Scientist: The target is the biofilm formation regulator BssR from Enterobacteriaceae.

Target sequence: MHELRDEALLLQRLGEMHRTLFSTLQICRACGQLSMAESERLRDALFALSAQFRLPGEGVPEQEIVLCQNAAQALSHAALCLMSGPHDCPQWCSVDARKLAACVDELGNVHNALEQASTVTPLD

Starting nanobody, numbered sequentially: QVQLQESGGGLVQPGGSLRLSCAASGDTFSIDNAGWYRQSPGKQRELVATILPDGMTLHVYSVKGRFTISRENAKNAWYLQMNSLKPEDTGVYYCHALLKSMRESWGQGTQVTVSS

Computed backbone of the complex, before any changes:
């Protein structure tokens, strides 16, 4: 039996992850590497959040279902940017800052789209 | 609007320690990630360390194990404990906040000089 998906919490976590990856990008621009522990924690968090966005949500409007699929894909793309390669040393993971920057932009776009869809209520 | 003010810089010998402090004022609820950047002479400003709202920290390779970032949310303050300082750590250190809007706020900078 699954738990109901908390759409407001998921949107909040997506925004937090976008900001976290923005900061991570600055680290990668500075030195091209993350510690293996940091990379693993971030990658695992990204995949976990991606999986939450892929869960079906009852009562979710059709347009938001597509946006959630896009968010799940963006989160997975970012997690793949943080995967260690066969030539990385055990303590440090090389990260391609250009690919990560594209992932940060993708996350920002899907976050903005979901945020707009969630706040279409006529309330100022 | 968020205003940031650094303190704690100075001159120190190699191997020494300094603790930088950042105090935030204004719309501090908008602050998400808190951090420190540094700018060495002739180089671009670069991220040194950041601390997330949940306490997770990220550090650049060259300072990992020597510098520790910490945060006191109740005081709207964060800190950089710098141990085992090296001449290459010399530069102007800026406290930094990434706001929930994705805008960035910066302090004015504090000089750290490591020389014998």
């Amino acid at each position: 039996m699954h738990e109901l998906r908390d759409e407001a919490l998921l949107l909040q976590r997506l925004g937090e992850m976008h900001r976290t990856l923005f900061s991570t990008l600055q680290i990668c621009r500075a030195c091209g590497q993350l510690s293996m522990a940091e990379s693993e924690r971030l990658r695992d968090a990204l995949f976990a959040l991606s999986a939450q966005f892929r869960l079906p949500g009852e009562g979710v409007p059709e347009q938001e279902i597509v946006l959630c699929q896009n968010a799940a894909q963006a989160l997975s793309h970012a997690a793949l940017c943080l995967m260690s390669g066969p030539h990385d040393c055990p303590q440090w993971c090389s990260v391609d800052a250009r690919k990560l920057a594209a992932c940060v932009d993708e996350l920002g776009n899907v976050h903005n789209a979901l945020e707009q869809a969630s706040t279409v209520t006529p309330l100022d | 609007q968020v205003q940031l003010q650094e303190s704690g810089g100075g001159l120190v010998q190699p191997g020494g320690s300094l603790r930088l402090s950042c105090a935030a004022s204004g719309d501090t609820f908008s602050i998400d990630n808190a951090g420190w950047y540094r700018q060495s002479p002739g180089k671009q400003r670069e991220l040194v360390a950041t601390i997330l709202p949940d306490g997770m920290t990220l550090h650049v390779y060259s300072v990992k194990g020597r510098f520790t970032i910490s945060r006191e949310n109740a005081k709207n303050a964060w800190y950089l404990q710098m141990n085992s300082l090296k001449p290459e750590d010399t530069g102007v250190y800026y406290c930094h906040a990434l706001l929930k809007s994705m805008r960035e706020s910066w302090g004015q900078g504090t000089q750290v000089t490591v020389s014998s």

Colleague: Every structure and every change in binding here is a computed estimate, not a measurement.

Scientist: What does the first step, H59K+K100Y in the binder, do?

Colleague: Predicted binding is much weaker than for the starting design. H59 in CDR2 makes a backbone hydrogen bond to target E38, while K100 in CDR3 makes one to target R19 and rests against it. Such bonds might survive a new side chain, but this variant cannot be placed reliably, so its contacts offer no explanation.

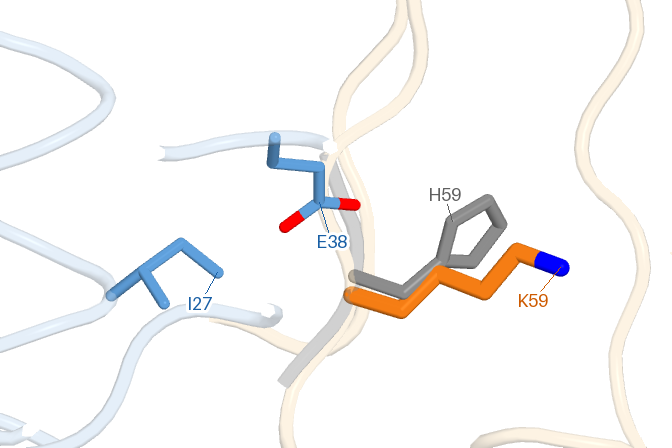
H59K with target I27 and E38, showing the old side chain in gray, the new one in orange and target residues in blue. The close-ups each come from a single predicted structure, whose polar contacts are dashed; a bond that most other predictions lack is treated as absent in the text.

Scientist: Back on the starting design, what about M56L+K100R?

Colleague: That greatly weakens predicted binding. M56 in CDR2 lies against target R41 and L42, where branched leucine may fit less easily than flexible methionine. Arginine keeps K100's positive charge but brings a larger group toward target R19. No dependable complex emerges, and either replacement could be responsible.

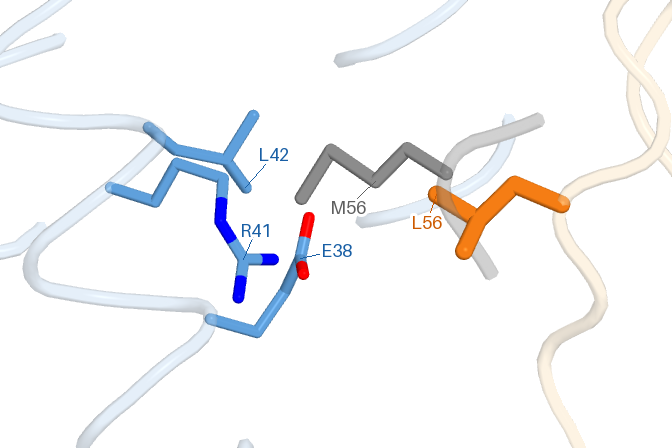
M56L with target E38, R41 and L42.

Scientist: How does T50N+L98M fare?

Colleague: Its predicted binding is far weaker. T50 in CDR2 only grazes target S23, whereas L98 in CDR3 sits against target R19 and F22. Methionine is still hydrophobic, so shape may matter there, but the new arrangement is uncertain and the asparagine could equally be the cause.

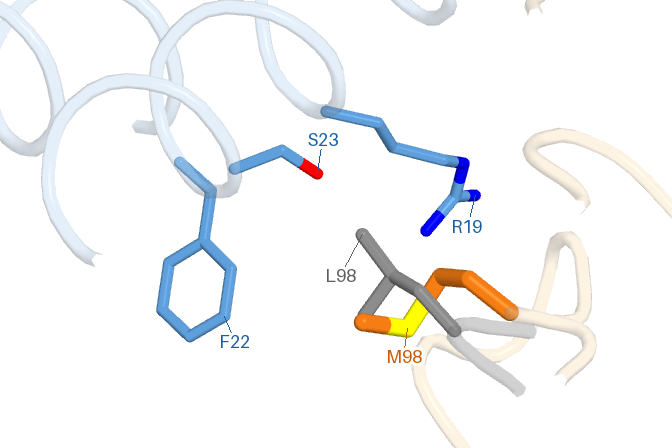
L98M with target R19, F22 and S23.

Scientist: And D32G+T50K?

Colleague: Binding is predicted to be much weaker. D32 in CDR1 leans on target R19 and forms a salt bridge with it, which glycine cannot do. T50K adds a long, charged chain near target S23, perhaps crowding it. The model settles on no clear binding mode.

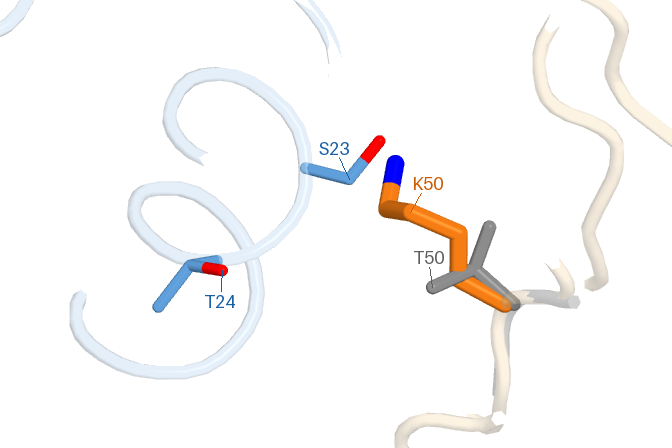
T50K laid onto the earlier design's pose, with target S23 and T24.

Scientist: What happens with L98V+L99G, both in CDR3?

Colleague: Predicted binding becomes far weaker. Valine has less reach than L98 toward target R19 and F22. L99 only brushes target R19, but glycine there could loosen the loop. Both ideas are inferences, since the variant's placement is unreliable.

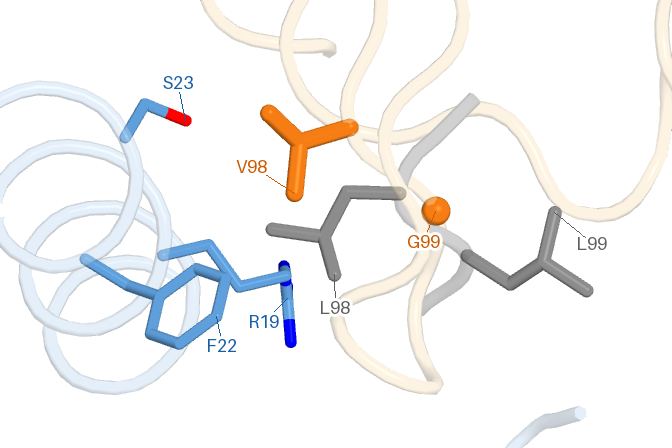
L98V+L99G with target R19, F22 and S23.

Scientist: And L98E+L99I at the same positions?

Colleague: Again, much weaker predicted binding, with no trustworthy structure for the complex. Glutamate could in principle pair with target R19, but it gives up the hydrophobic surface that L98 offers target F22. Isoleucine branches closer to the backbone than L99 and may also disturb the loop.

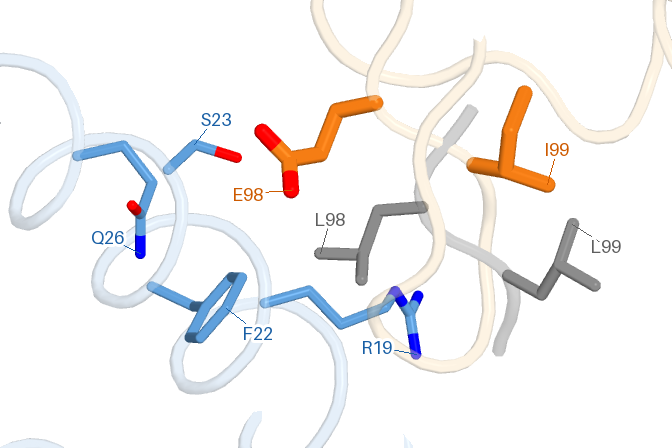
L98E+L99I with target R19, F22, S23 and Q26.

Scientist: What does F29S+L52S give?

Colleague: Predicted binding is stronger, and this becomes the running best. Position 29 in CDR1 has no lasting contact with the target as either residue. In CDR2, S52 sits against target T20 as leucine did. Binder N33 trades its hydrogen bond to the backbone of target R19 for one to T20, binder T50 settles against target S23, and binder H59 gains a hydrogen bond to target E38. The smaller serine may let its neighbors adjust, or losing F29 may affect CDR1 indirectly; the two effects aren't separated.

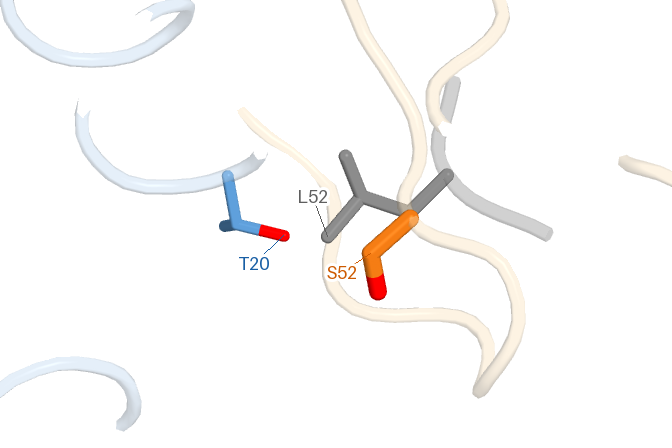
L52S with target T20.

Scientist: From that design, what about D32S+S52L?

Colleague: This strengthens predicted binding further, making a new running best that keeps S29 and restores L52. Binder D32 had its salt bridge to target R19, but also sat near the negatively charged target E16. Neutral S32 still lies against R19 and hydrogen-bonds to it, plausibly without that repulsion. L52 keeps the contact with target T20.

The previous step's shifts at binder N33, T50 and H59 reverse, while framework E46 now meets target A30 and binder M56 reaches target E38. Charge relief is a reasonable explanation, though D32S never appears alone.

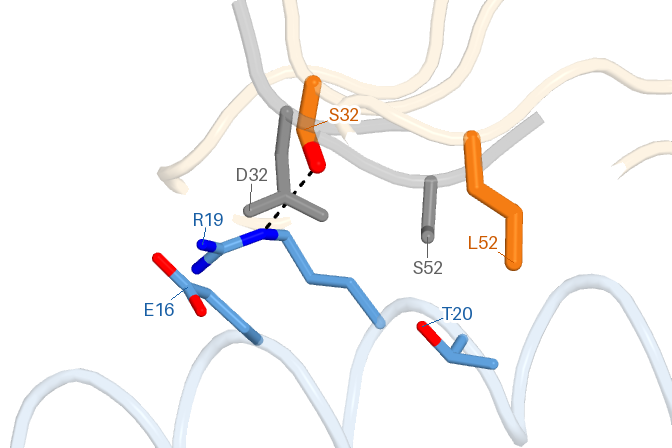
D32S+S52L with target E16, R19 and T20.

Scientist: How does S32F+E104G compare with that running best?

Colleague: It is far weaker in predicted binding. Phenylalanine cannot supply S32's side-chain hydrogen bond to target R19, and glycine removes the CDR3 side chain that rests on target F22. The new interface is unresolved, so either loss may matter.

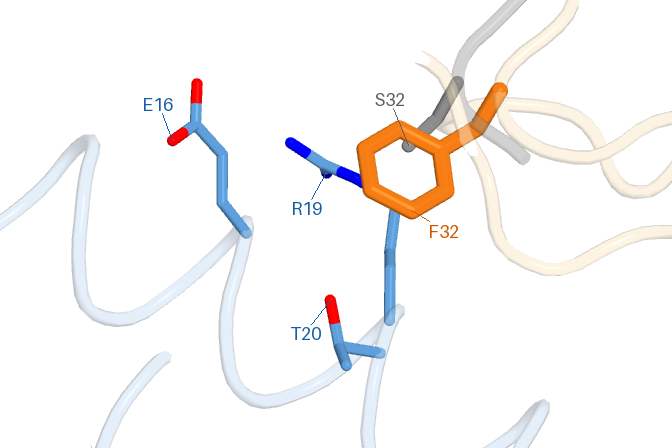
S32F with target E16, R19 and T20.

Scientist: What about N33L+M56T?

Colleague: Predicted binding weakens sharply. N33 in CDR1 hydrogen-bonds to target S23 and the backbone of target R19, and leucine's side chain can do neither. Threonine is probably too short to cover target E38, R41 and L42 as M56 does. The variant has no convincing placement to check this against.

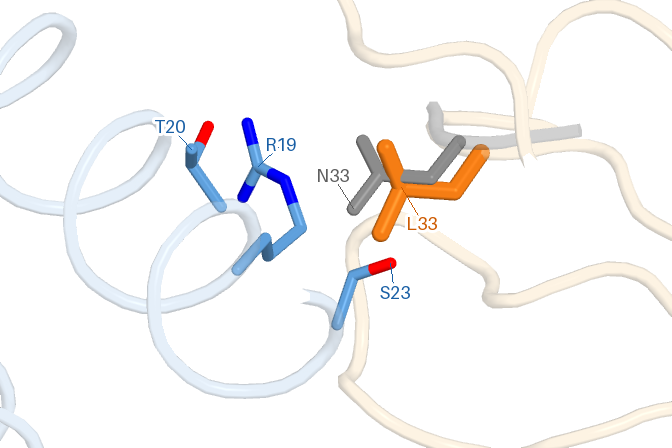
N33L with target R19, T20 and S23.

Scientist: And L52W+K100R?

Colleague: The prediction is for much weaker binding, with the binder's position left uncertain. Tryptophan may be too bulky where L52 meets target T20. However, K100R, beside target R19, also belonged to an earlier pair that fared badly, so tryptophan cannot be singled out.

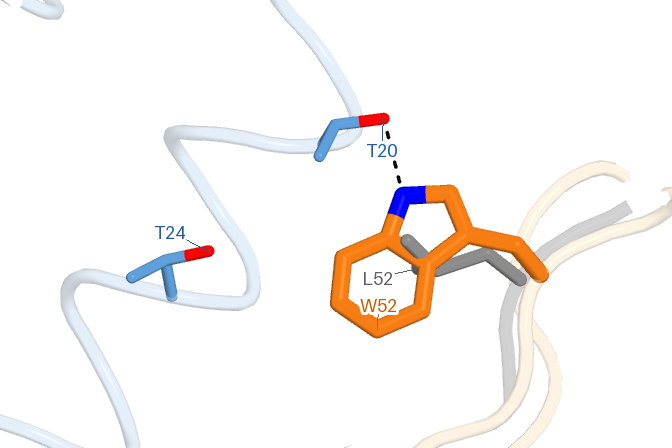
L52W with target T20 and T24.

Scientist: What does L52A+K100Y do?

Colleague: Predicted binding is weaker, so the running best stands. A52 hardly reaches target T20, while Y100 keeps both the backbone hydrogen bond and the packing with target R19. Binder N33 loses its bonds to target R19 and S23 and gains one to T20. Binder L47 and T50 move against target S23, and binder E46 leaves target A30. Tyrosine can thus be accommodated here, and the cost may lie in thinner packing and rearranged hydrogen bonds.

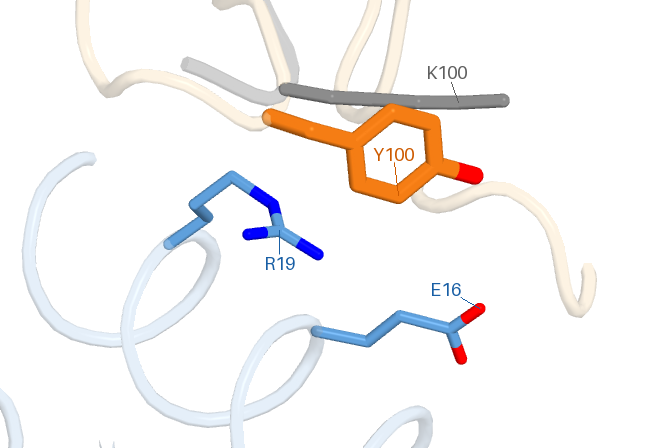
K100Y with target E16 and R19.

Scientist: How about L52F+M56L?

Colleague: That pair makes predicted binding far weaker. F52 touches target S23 as well as T20, but L56 retains only target R41, losing E38 and L42. Binder E46 and E104 also part from target A30 and F22, respectively. This suggests that methionine's reach matters, consistent with the earlier M56L pair, although the larger ring could also be displacing the binder.

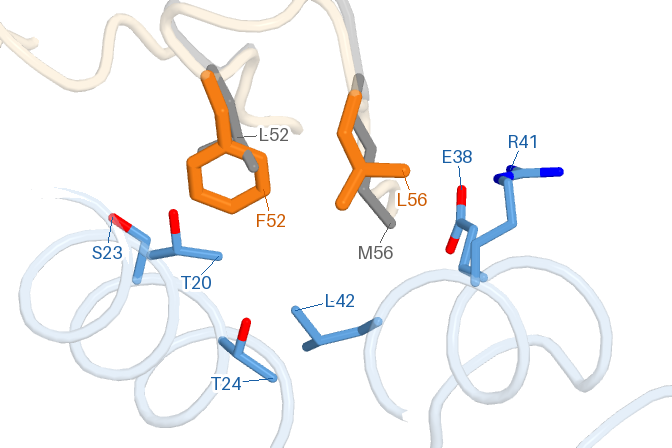
L52F+M56L with target T20, S23, T24, E38, R41 and L42.

Scientist: What comes of S32Y+K100Q?

Colleague: Much weaker predicted binding. Binder S32 and K100 both hydrogen-bond to target R19 and lie against it. Tyrosine may crowd that spot, as phenylalanine may have, while glutamine removes a positive charge in the region of target E16. The modelled complex is too uncertain to tell which matters.

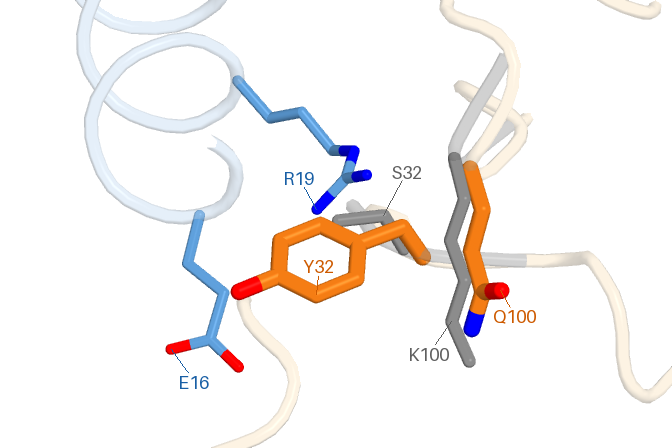
S32Y+K100Q with target E16 and R19.

Scientist: And L98N+K100Y?

Colleague: Binding is expected to be far weaker, and no reliable arrangement emerges. Asparagine puts a polar amide where L98 presses on target R19 and F22. Since Y100 kept its contacts when paired with A52, suspicion falls on L98N, though this step doesn't isolate it.

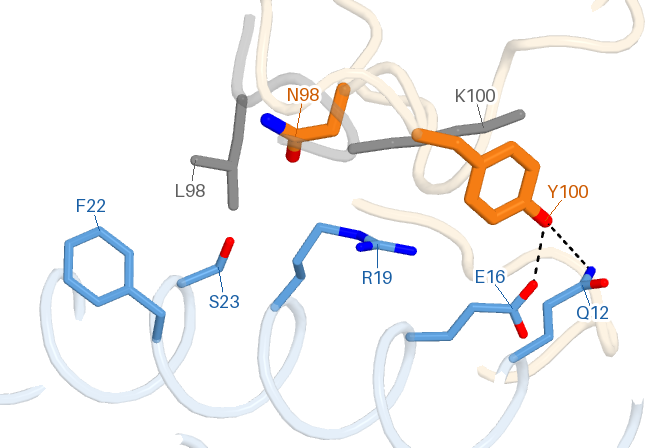
L98N+K100Y with target Q12, E16, R19, F22 and S23.

Scientist: What about L98I+E104I?

Colleague: Predicted binding is much weaker here too. Binder L98 and E104 both touch target F22, with L98 also against target R19. Isoleucine might seem suited to an aromatic neighbor, but its branching near the backbone may spoil the fit. The new contacts cannot be read with confidence.

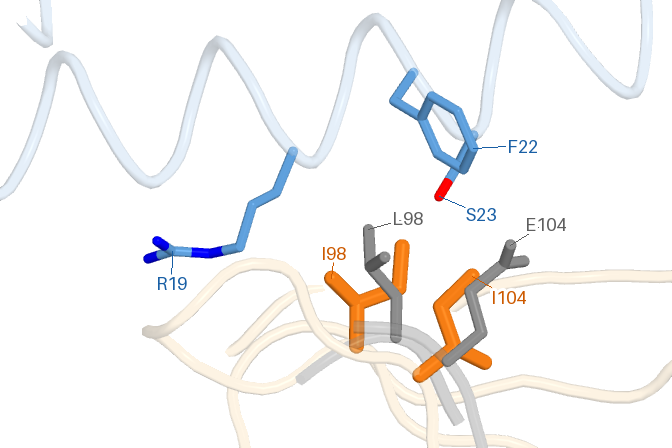
L98I+E104I with target R19, F22 and S23.

Scientist: Which design is best overall?

Colleague: The one carrying F29S+D32S, with L52 restored. Its predicted binding is much stronger than the starting design's, and its interface is modelled with confidence.

Final sequence: QVQLQESGGGLVQPGGSLRLSCAASGDTSSISNAGWYRQSPGKQRELVATILPDGMTLHVYSVKGRFTISRENAKNAWYLQMNSLKPEDTGVYYCHALLKSMRESWGQGTQVTVSS

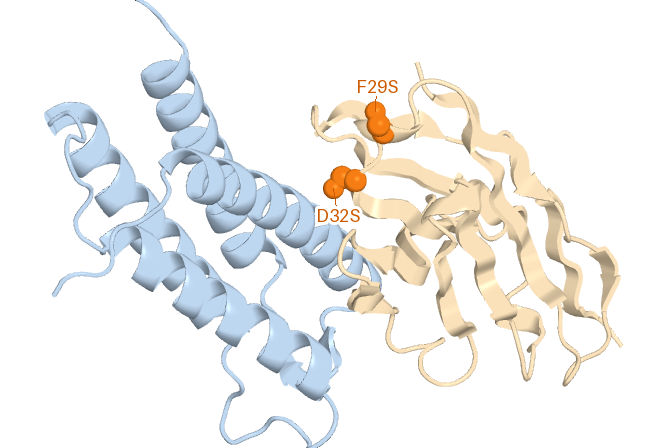
The whole final complex, with the target in pale blue, the binder in pale orange and the side chains changed by F29S+D32S as orange spheres.

Scientist: So what does this target want from a binder?

Colleague: The predictions favor surrounding target R19 and F22 with closely fitted side chains. On the binder, small, neutral S32 and polar N33 hydrogen-bond to R19, with N33 also bonding to target S23. Hydrophobic L98 and M102 cover R19 and F22, K100 adds packing and a backbone bond to R19, and E104 rests on F22. Serine at binder position 29 belongs to the favored design, though no direct contact explains it.

Elsewhere, they favor a modest side chain such as leucine at binder 52 against target T20, and long, flexible M56 across target E38, R41 and L42. Binder L58 covers target T24, I27 and E38, and binder H59 makes a backbone bond to E38. The framework contributes too: L47, V60 and Y61 lie along a patch formed by target Q26, I27, C31 and W92, and K64 forms a salt bridge with target E38, though these four are never varied.

The predictions lean against a negative charge at binder 32 near target E16, aromatic bulk at binder 32 or 52, and replacing binder N33, M56, L98, K100 or E104, even with similar residues where those are tried. Because every step pairs two replacements, these cautions are firmer for the pairs than for any single residue.